# Side-chain replacements in a nanobody against Rpo11

The target was Rpo11, a subunit of DNA-directed RNA polymerase, and the binder was a nanobody of 119 residues.

Target sequence: MKIEVLEDEDERLKIEVHDNLTLLNLLNENLWKQRGLDYAAYAQDHPYISKPVLVVKSRNPKKALLDAADRIVEDARDLRKQLERELKD

Starting nanobody: QVQLVESGGGLVQAGGSLRLSCAASGITLSDSLLGWYRQAPGKERELVAGIFGRGGRLYYADSVKGRFTISRDNAKNTVYLQMNSLKPEDTAVYYCAAQSLRGYGPRYWGQGTQVTVSS

Predicted complex (target, then binder):
């Protein structure tokens, strides 16, 4: 997996996530859960040629993106805890 | 042109119920990320319920779990928020939001509907 930064401005970040549309969708969903986010959009300009991008506009888009990633980590840890309980031996 | 129109807001006593509706045109809700947001005076807009992913995964904020239910009627291209056991802290303007799963586009917003819960 490779992340490429296409735009990096104070309140606007645009990234490309190579070969992982699922991760990009998951990041976008977790951005929906943040307070104060001005704008997040997922885009794929040309499904056969261009790679999908995520645009984040907020007062701190890098923090917003990292916080979304942290939420994904927490959800995975919570899944593991639930599995431990349900699979108890 | 995408248009989201909320309805069903109003004044209700604590413990009561309301059902919000969001009728969509120009966007197919069965093929979209969907959410209900709320914004109380002086506060930031927050997601309270969502329908995410291809399988229609449901999300609820902790503050509304067990009280609110989001649903979608694909035939009517409408998303709903059933709000039960309402509390004064649920007082806010409620907005529906939609974003196409088919590629690119912004998150679209309705105009909002006021919900006021009196003690």
């Amino acid at each position: 997996m490779k992340i490429e930064v296409l735009e990096d401005e104070d309140e606007r970040l645009k990234i490309e996530v190579h070969d992982n549309l699922t991760l990009l969708n998951l990041l976008n969903e977790n951005l929906w859960k943040q307070r104060g986010l001005d704008y997040a959009a997922y885009a794929q300009d040309h499904p056969y040629i261009s790679k999908p991008v995520l645009v984040v506009k907020s007062r701190n888009p890098k923090k917003a993106l990292l916080d979304a990633a942290d939420r994904i980590v927490e959800d995975a840890r919570d899944l593991r805890k639930q599995l431990e309980r349900e699979l108890k031996d | 042109q995408v248009q989201l129109v909320e309805s069903g807001g109003g004044l209700v006593q604590a413990g009561g119920s309301l059902r919000l509706s969001c009728a969509a045109s120009g966007i197919t809700l069965s093929d979209s990320l969907l959410g209900w947001y709320r914004q109380a005076p002086g506060k930031e807009r927050e997601l309270v319920a969502g329908i995410f992913g291809r399988g229609g995964r449901l999300y609820y904020a902790d503050s509304v779990k067990g009280r609110f239910t989001i649903s979608r009627d694909n035939a009517k291209n409408t998303v709903y928020l059933q709000m039960n056991s309402l509390k004064p802290e649920d007082t806010a303007v409620y907005y529906c939001a939609a974003q196409s799963l088919r590629g690119y586009g912004p998150r679209y917003w309705g105009q909002g509907t006021q919900v006021t819960v009196s003690s």

The site ran from a helix bearing target N28, E29, W32 and K33, through a short loop and a strand (D38 to A43), into a loop ending near P47. The nanobody's framework and all three CDR loops gathered around target W32, while CDR3 also lay along the strand.

All structures and verdicts on binding here came from computation, and none was checked by experiment. Positions are numbered sequentially along each chain, without an antibody numbering scheme. Each candidate was built from and compared with the working design, the best one so far.

## Candidate 1: L to N at position 33

Binder L33, in CDR1, rested against target W32 and was replaced with asparagine. Predicted binding was stronger, and N33 entered the working design. The smaller, polar side chain still lay against W32, so the contacts did not explain the gain.

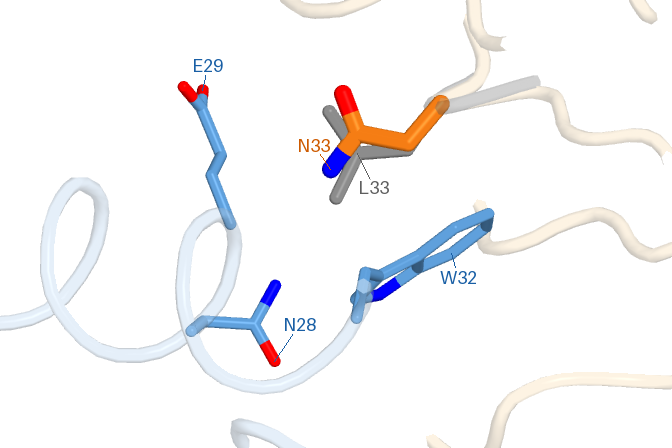
L to N at position 33 beside target N28, E29 and W32, with the old side chain gray, the new one orange and target residues blue. Throughout, dashed lines are the polar contacts of just the one model drawn; the discussion ignores those that don't recur across predictions.

## Candidate 2: R to M at position 57 and G to R at position 105

Binder R57, in CDR2, formed a salt bridge with target E29, and G105, in CDR3, made a backbone hydrogen bond with target Y42. Replacing them with methionine and arginine was predicted to be severely damaging, and no reliable binding arrangement emerged. Methionine cannot form a salt bridge, and arginine may have crowded the strand, but the two effects could not be separated.

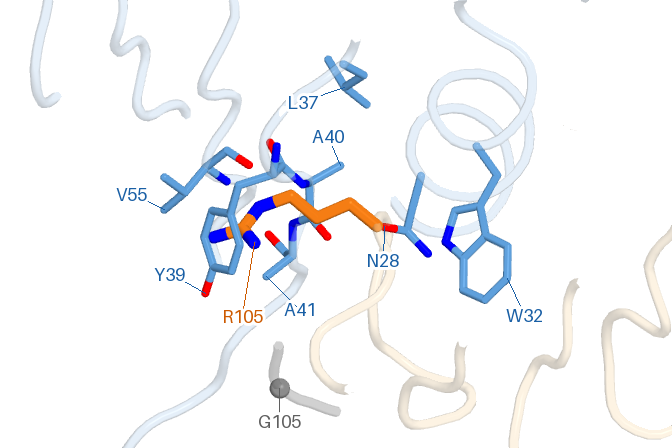
G to R at position 105, overlaid on the earlier pose, near target W32, L37, Y39, A40 and A41.

## Candidate 3: R to M at position 107

Binder R107, in CDR3, leaned on target W32 and became methionine. Predicted affinity rose, and the replacement was kept.

M107 nestled among target W32, L37, Y39 and A40, and its backbone hydrogen-bonded to that of A40. Binder Q99 and W109 also gained hydrogen bonds to the target backbone, at A40 and D38 respectively. A flexible, uncharged side chain probably suited this hydrophobic patch and let CDR3 settle against the strand.

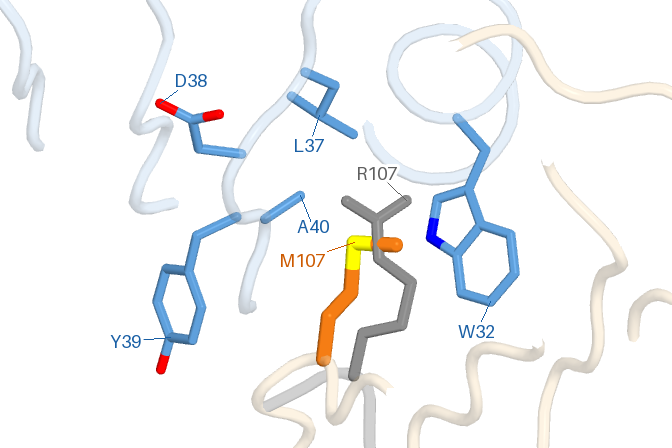
R to M at position 107 among target W32, L37, Y39 and A40.

## Candidate 4: G to R at position 103 and P to G at position 106

In CDR3, G103 only grazed target Y42 and A43, while P106 sat against target Y39. They became arginine and glycine. The modelled interaction got stronger, and both were carried forward.

R103 made a backbone-to-backbone hydrogen bond with target Q44, whereas G106 merely brushed Y39, A40 and A41. The loop may have found a better path along the target, although neither replacement could be credited alone.

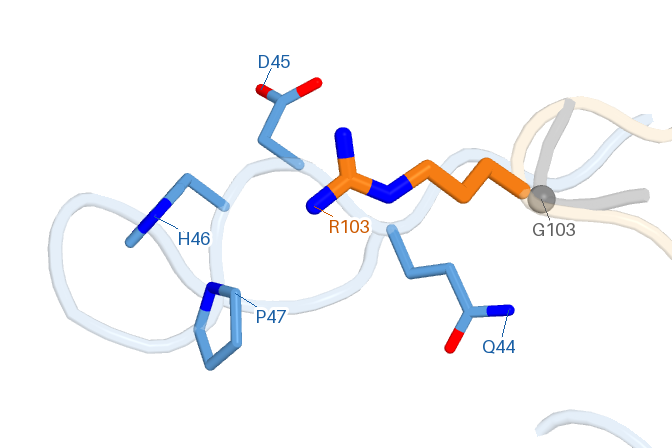
G to R at position 103 beside target Q44, D45, H46 and P47.

## Candidate 5: G to L at position 106

The new binder G106, in faint contact with target Y39, A40 and A41, was changed to leucine. This was predicted to be tolerated, with no clear gain, so glycine stayed. Leucine touched the same residues just as lightly, and binder R103 picked up a contact with target H46. Position 106 apparently had room for a side chain but little to offer it.

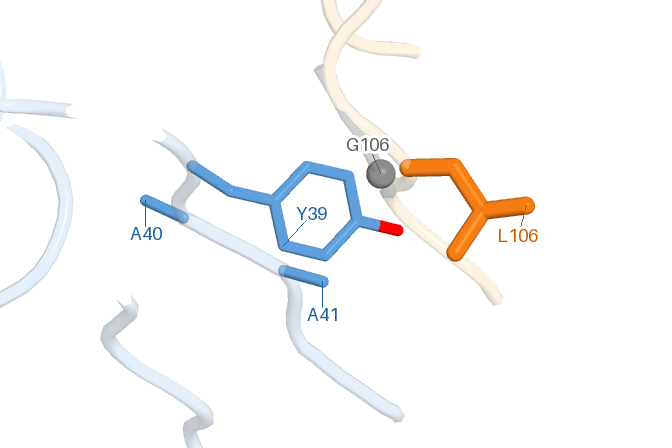
G to L at position 106 near target Y39, A40 and A41.

## Candidate 6: G to L at position 35 and Y to D at position 59

Binder G35, in CDR1, skimmed target W32, and Y59, in CDR2, lay against target K33. With leucine and aspartate in their places, predicted affinity fell steeply, and the model could not place the binder with confidence. Leucine may have taken space needed by W32, or aspartate may have been a poor substitute for a ring against lysine's long chain. Either could have been responsible.

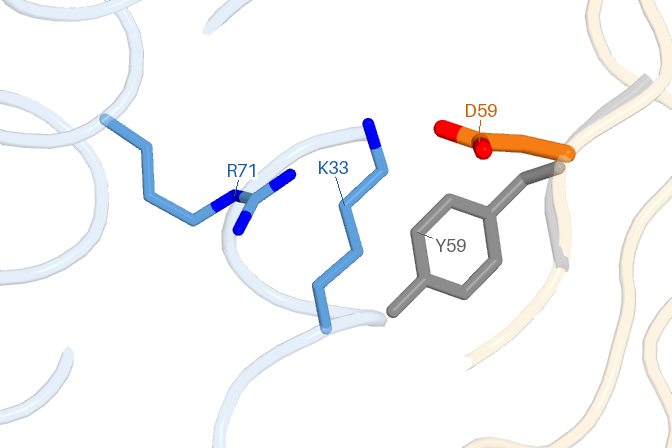
Y to D at position 59, overlaid on the earlier pose, with target K33 and R71.

## Candidate 7: R to W at position 103

Binder R103, whose backbone bonded to target Q44, was replaced with tryptophan. Predicted binding was about the same, and arginine remained.

W103 packed against target L21 and P52 instead. Binder Y104 shifted from target A43 to Q44, and binder M107 lost touch with target L37. The new hydrophobic contacts may simply have offset those given up.

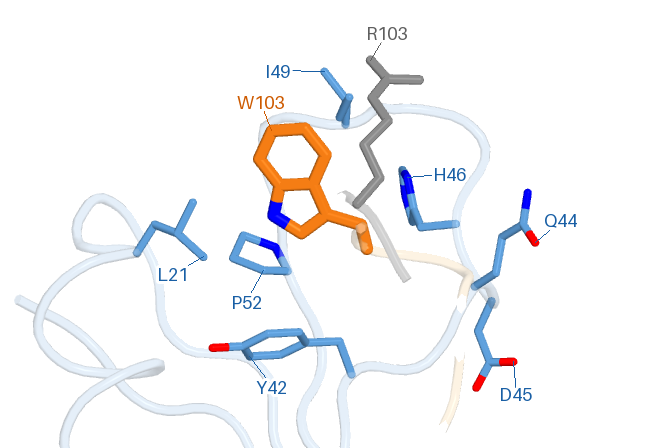
R to W at position 103 with target L21, Y42, Q44 and P52.

## Candidate 8: G to F at position 53

Binder G53, in CDR2, made only glancing contact with target E29. Putting phenylalanine there had a negative predicted effect, and the candidate was dropped. The ring hardly reached E29 either, so it added bulk without a useful partner and may have disturbed a loop shape that glycine allowed.

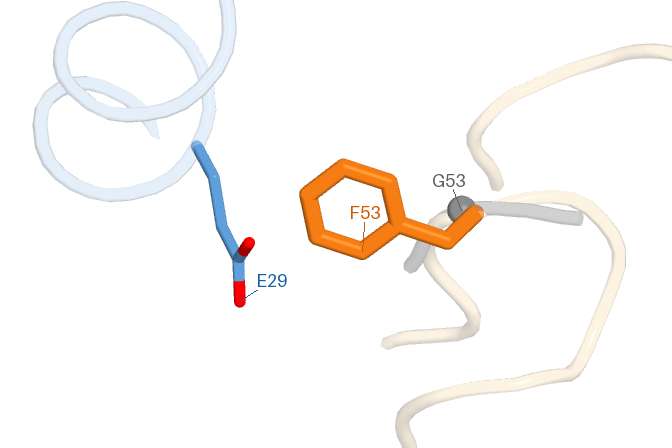
G to F at position 53 near target E29.

## Candidate 9: L to P at position 34

Binder L34, in CDR1, scarcely met target W32 and was exchanged for proline. Predicted binding was far weaker, with no dependable pose. Proline lacks a backbone NH and restricts the chain, so it probably distorted the nanobody's own structure next to W32. A residue with little target contact can still support those around it.

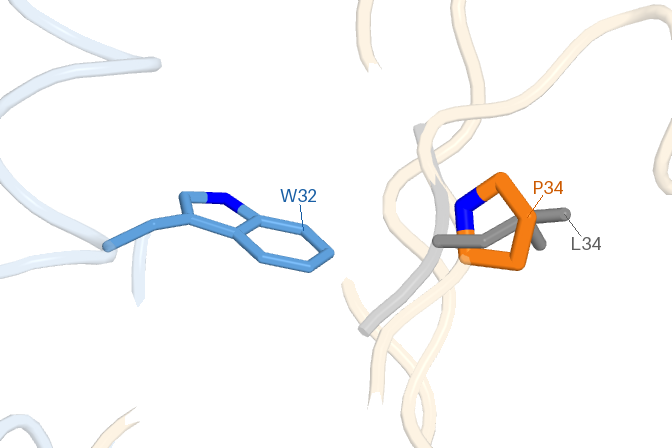
L to P at position 34, overlaid on the earlier pose, near target W32.

## Candidate 10: S to N at position 100

Binder S100, in CDR3, was linked to target Y42 by a hydrogen bond involving backbone. Asparagine in its place left predicted affinity essentially level and was not adopted. N100 held no consistent contact with the target, which suggested that the original bond contributed little.

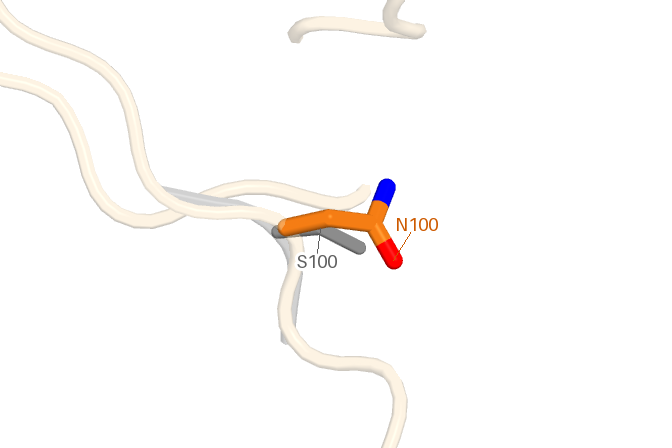
S to N at position 100, with no target residue close enough to be drawn.

## Candidate 11: F to V at position 52 and Q to Y at position 99

Binder F52, in CDR2, covered target E29 and W32. Q99, in CDR3, hydrogen-bonded to target N28, W32 and the A40 backbone, and pressed against W32 and Y42. Replacing them with valine and tyrosine weakened the modelled interaction drastically, leaving no trustworthy complex.

Valine offers less surface than phenylalanine, and tyrosine is unlikely to reproduce the bonds of a compact amide. Both were plausible causes, and this pair did not distinguish them.

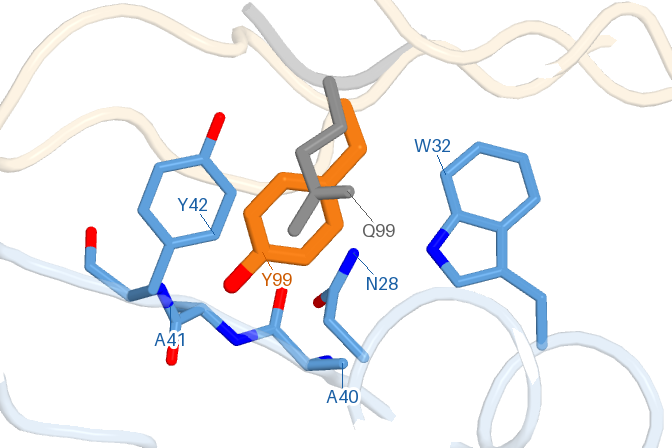
Q to Y at position 99, overlaid on the earlier pose, among target N28, W32, A40 and Y42.

## Candidate 12: G to K at position 53

Binder G53, at the fringe of target E29, was this time changed to lysine. The replacement was predicted to be damaging, and glycine was retained. Despite their opposite charges, K53 never settled against E29 or any other target residue. Since phenylalanine had also lost ground, the position probably favored glycine's small size or backbone freedom.

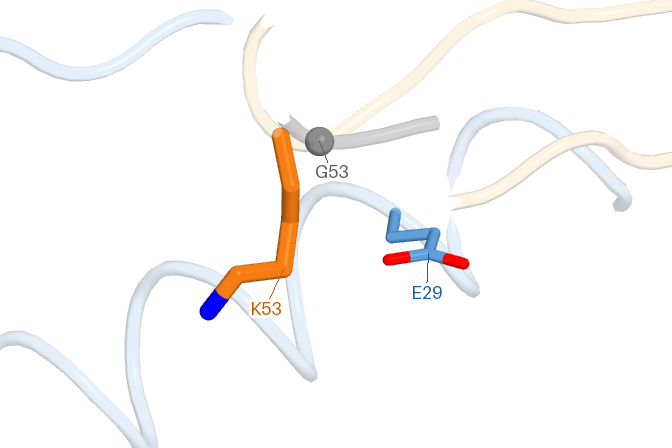
G to K at position 53 near target E29.

## Candidate 13: F to E at position 52

Binder F52, lying across target E29 and W32, became glutamate. The predicted effect was strongly negative, and no convincing docked structure was found. The replacement removed a broad nonpolar face from W32 and put a negative charge near E29, and both probably hurt.

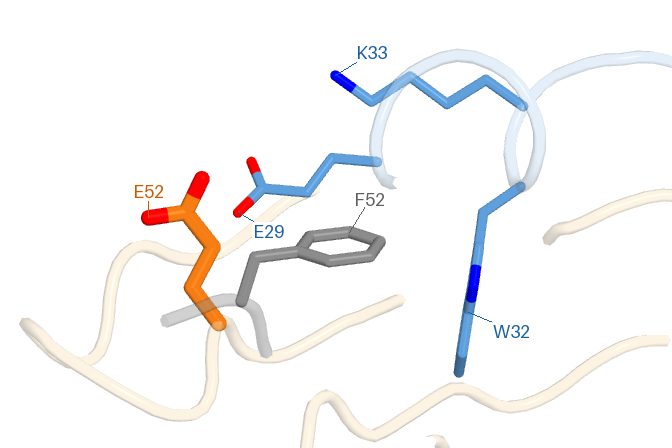
F to E at position 52, overlaid on the earlier pose, with target E29, W32 and K33.

## Candidate 14: G to D at position 105

Binder G105, hydrogen-bonded backbone to backbone with target Y42, was replaced with aspartate. Predicted affinity fell, so the working design stood.

D105 lost that bond and only brushed target Y39, while binder M107 slipped off target L37. A new salt bridge between binder E44 and target R59 did not compensate. Close approach to the strand seemed to leave little room for a side chain, which would also fit the earlier pair containing arginine here.

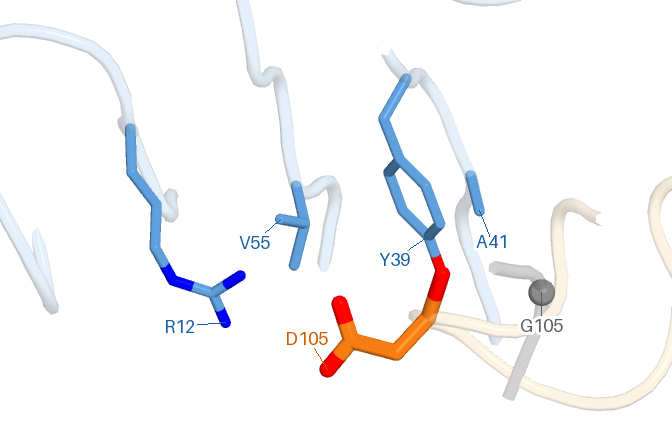
G to D at position 105, with the old binder overlaid on the new pose, near target R12, Y39, A41 and V55.

## Candidate 15: M to L at position 107

Binder M107 packed against target W32, L37, Y39 and A40 and shared a backbone hydrogen bond with A40. With leucine there, predicted binding was weaker, and methionine stayed. L107 kept the bond and the packing with W32 and Y39, but no longer packed against L37 or A40. Hydrophobicity alone seemed insufficient, as the longer, unbranched methionine reached more of the patch.

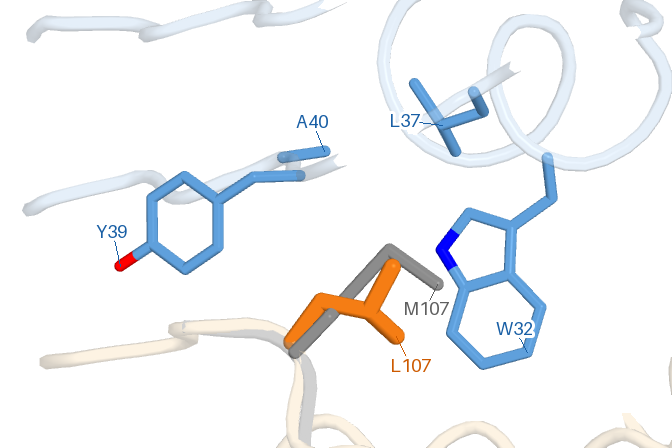
M to L at position 107 among target W32, L37, Y39 and A40.

## Candidate 16: Y to F at position 104

Binder Y104, in CDR3, rested on target A43 and hydrogen-bonded to D45. Removing its hydroxyl to give phenylalanine was predicted to be tolerated, though not advantageous, and tyrosine was kept. The ring now lay against target Q44 and P47. The bond to D45 thus appeared dispensable.

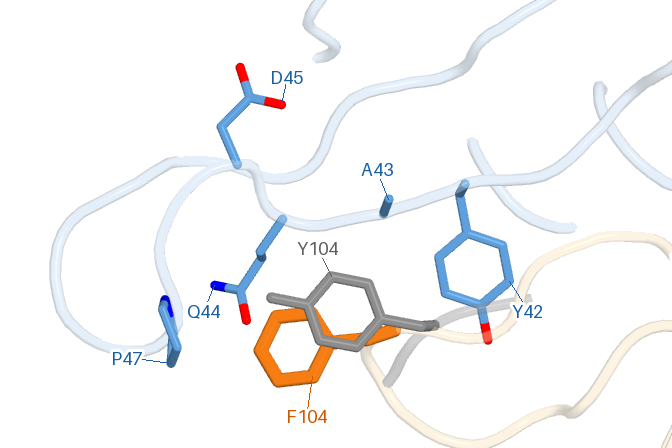
Y to F at position 104 with target A43, Q44, D45 and P47.

## Candidate 17: R to L at position 103 and Y to H at position 104

Binder R103 bonded through its backbone to target Q44, and Y104 engaged target A43 and D45. They became leucine and histidine. The modelled interaction was about as strong as before, and neither was taken up.

L103 made a backbone bond with target A43 and packed against P52. H104 only skirted target Y42 and Q44, and binder M107 lost its contact with target L37. This stretch of CDR3 seemed to have several comparable ways of meeting the target.

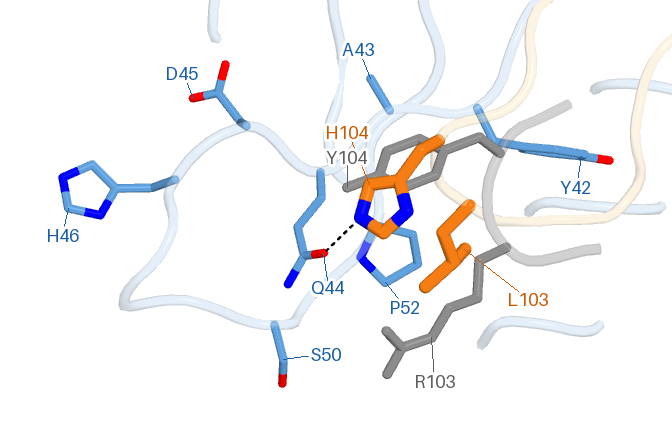
R to L at position 103 and Y to H at position 104, with target Y42, A43, Q44, D45 and P52.

## Candidate 18: F to V at position 52 and G to L at position 106

Binder F52, against target E29 and W32, became valine, while G106, lightly touching target Y39, A40 and A41, became leucine. Predicted affinity dropped sharply, and the pair was discarded.

V52 still reached E29 but no longer packed against W32, and L106 remained marginal. Because leucine at 106 had been neutral alone, valine was the likely cause. As with glutamate, taking the ring away from W32 appeared costly.

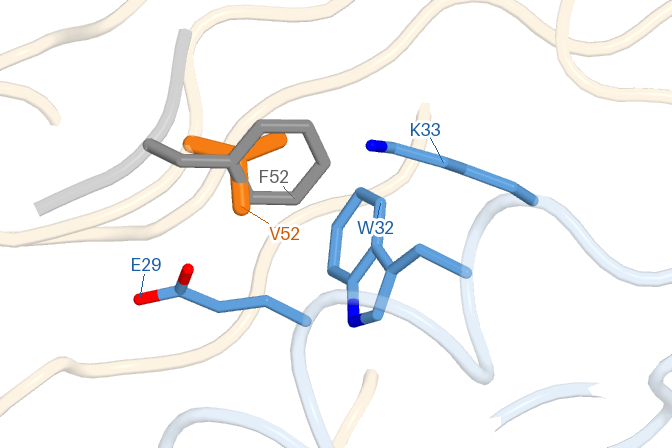
F to V at position 52 with target E29, W32 and K33.

## What the predictions favor against Rpo11

The best design was candidate 4, which carried L to N at position 33, G to R at position 103, P to G at position 106 and R to M at position 107. Its predicted binding was far stronger than that of the starting nanobody, although confidence in the modelled interface was only moderate.

Final nanobody: QVQLVESGGGLVQAGGSLRLSCAASGITLSDSNLGWYRQAPGKERELVAGIFGRGGRLYYADSVKGRFTISRDNAKNTVYLQMNSLKPEDTAVYYCAAQSLRRYGGMYWGQGTQVTVSS

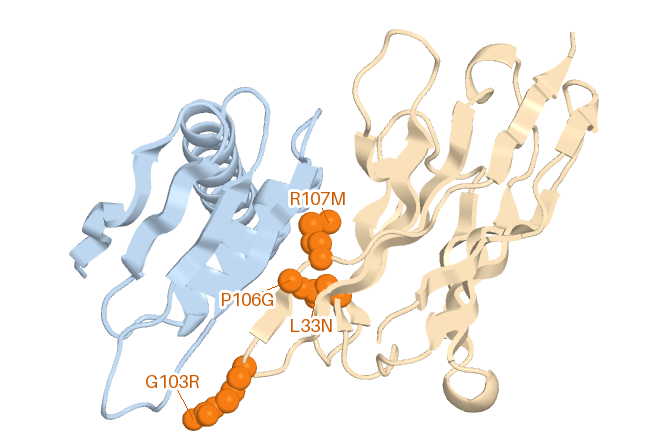
The final complex, with the target pale blue, the binder pale orange and the side chains that differ from the start as orange spheres.

The predictions favored enclosing target W32 and running CDR3 closely along the adjacent strand. The clearest preferences in the binder were an aromatic ring at 52, against W32, and a long, flexible, uncharged methionine at 107, reaching L37, Y39 and A40. Asparagine was preferred to leucine at 33, and glycine was favored at 53 and at 105, where the backbone paired with target Y42.

Binder Q99 tied the target's helix to its strand, R57 paired with target E29, and Y59 lay against target K33. These and binder G35 were changed only in damaging pairs, so keeping them was prudent, though their separate worth was unresolved. Framework Y37, E44, R45, E46, L47 and W109 also met the target but went untested.

Binder positions 100, 103, 104 and 106 accepted other side chains with little predicted change. The predictions argued against a small or acidic residue at 52, proline at 34, large side chains at 53, aspartate at 105, and arginine or leucine in place of methionine at 107.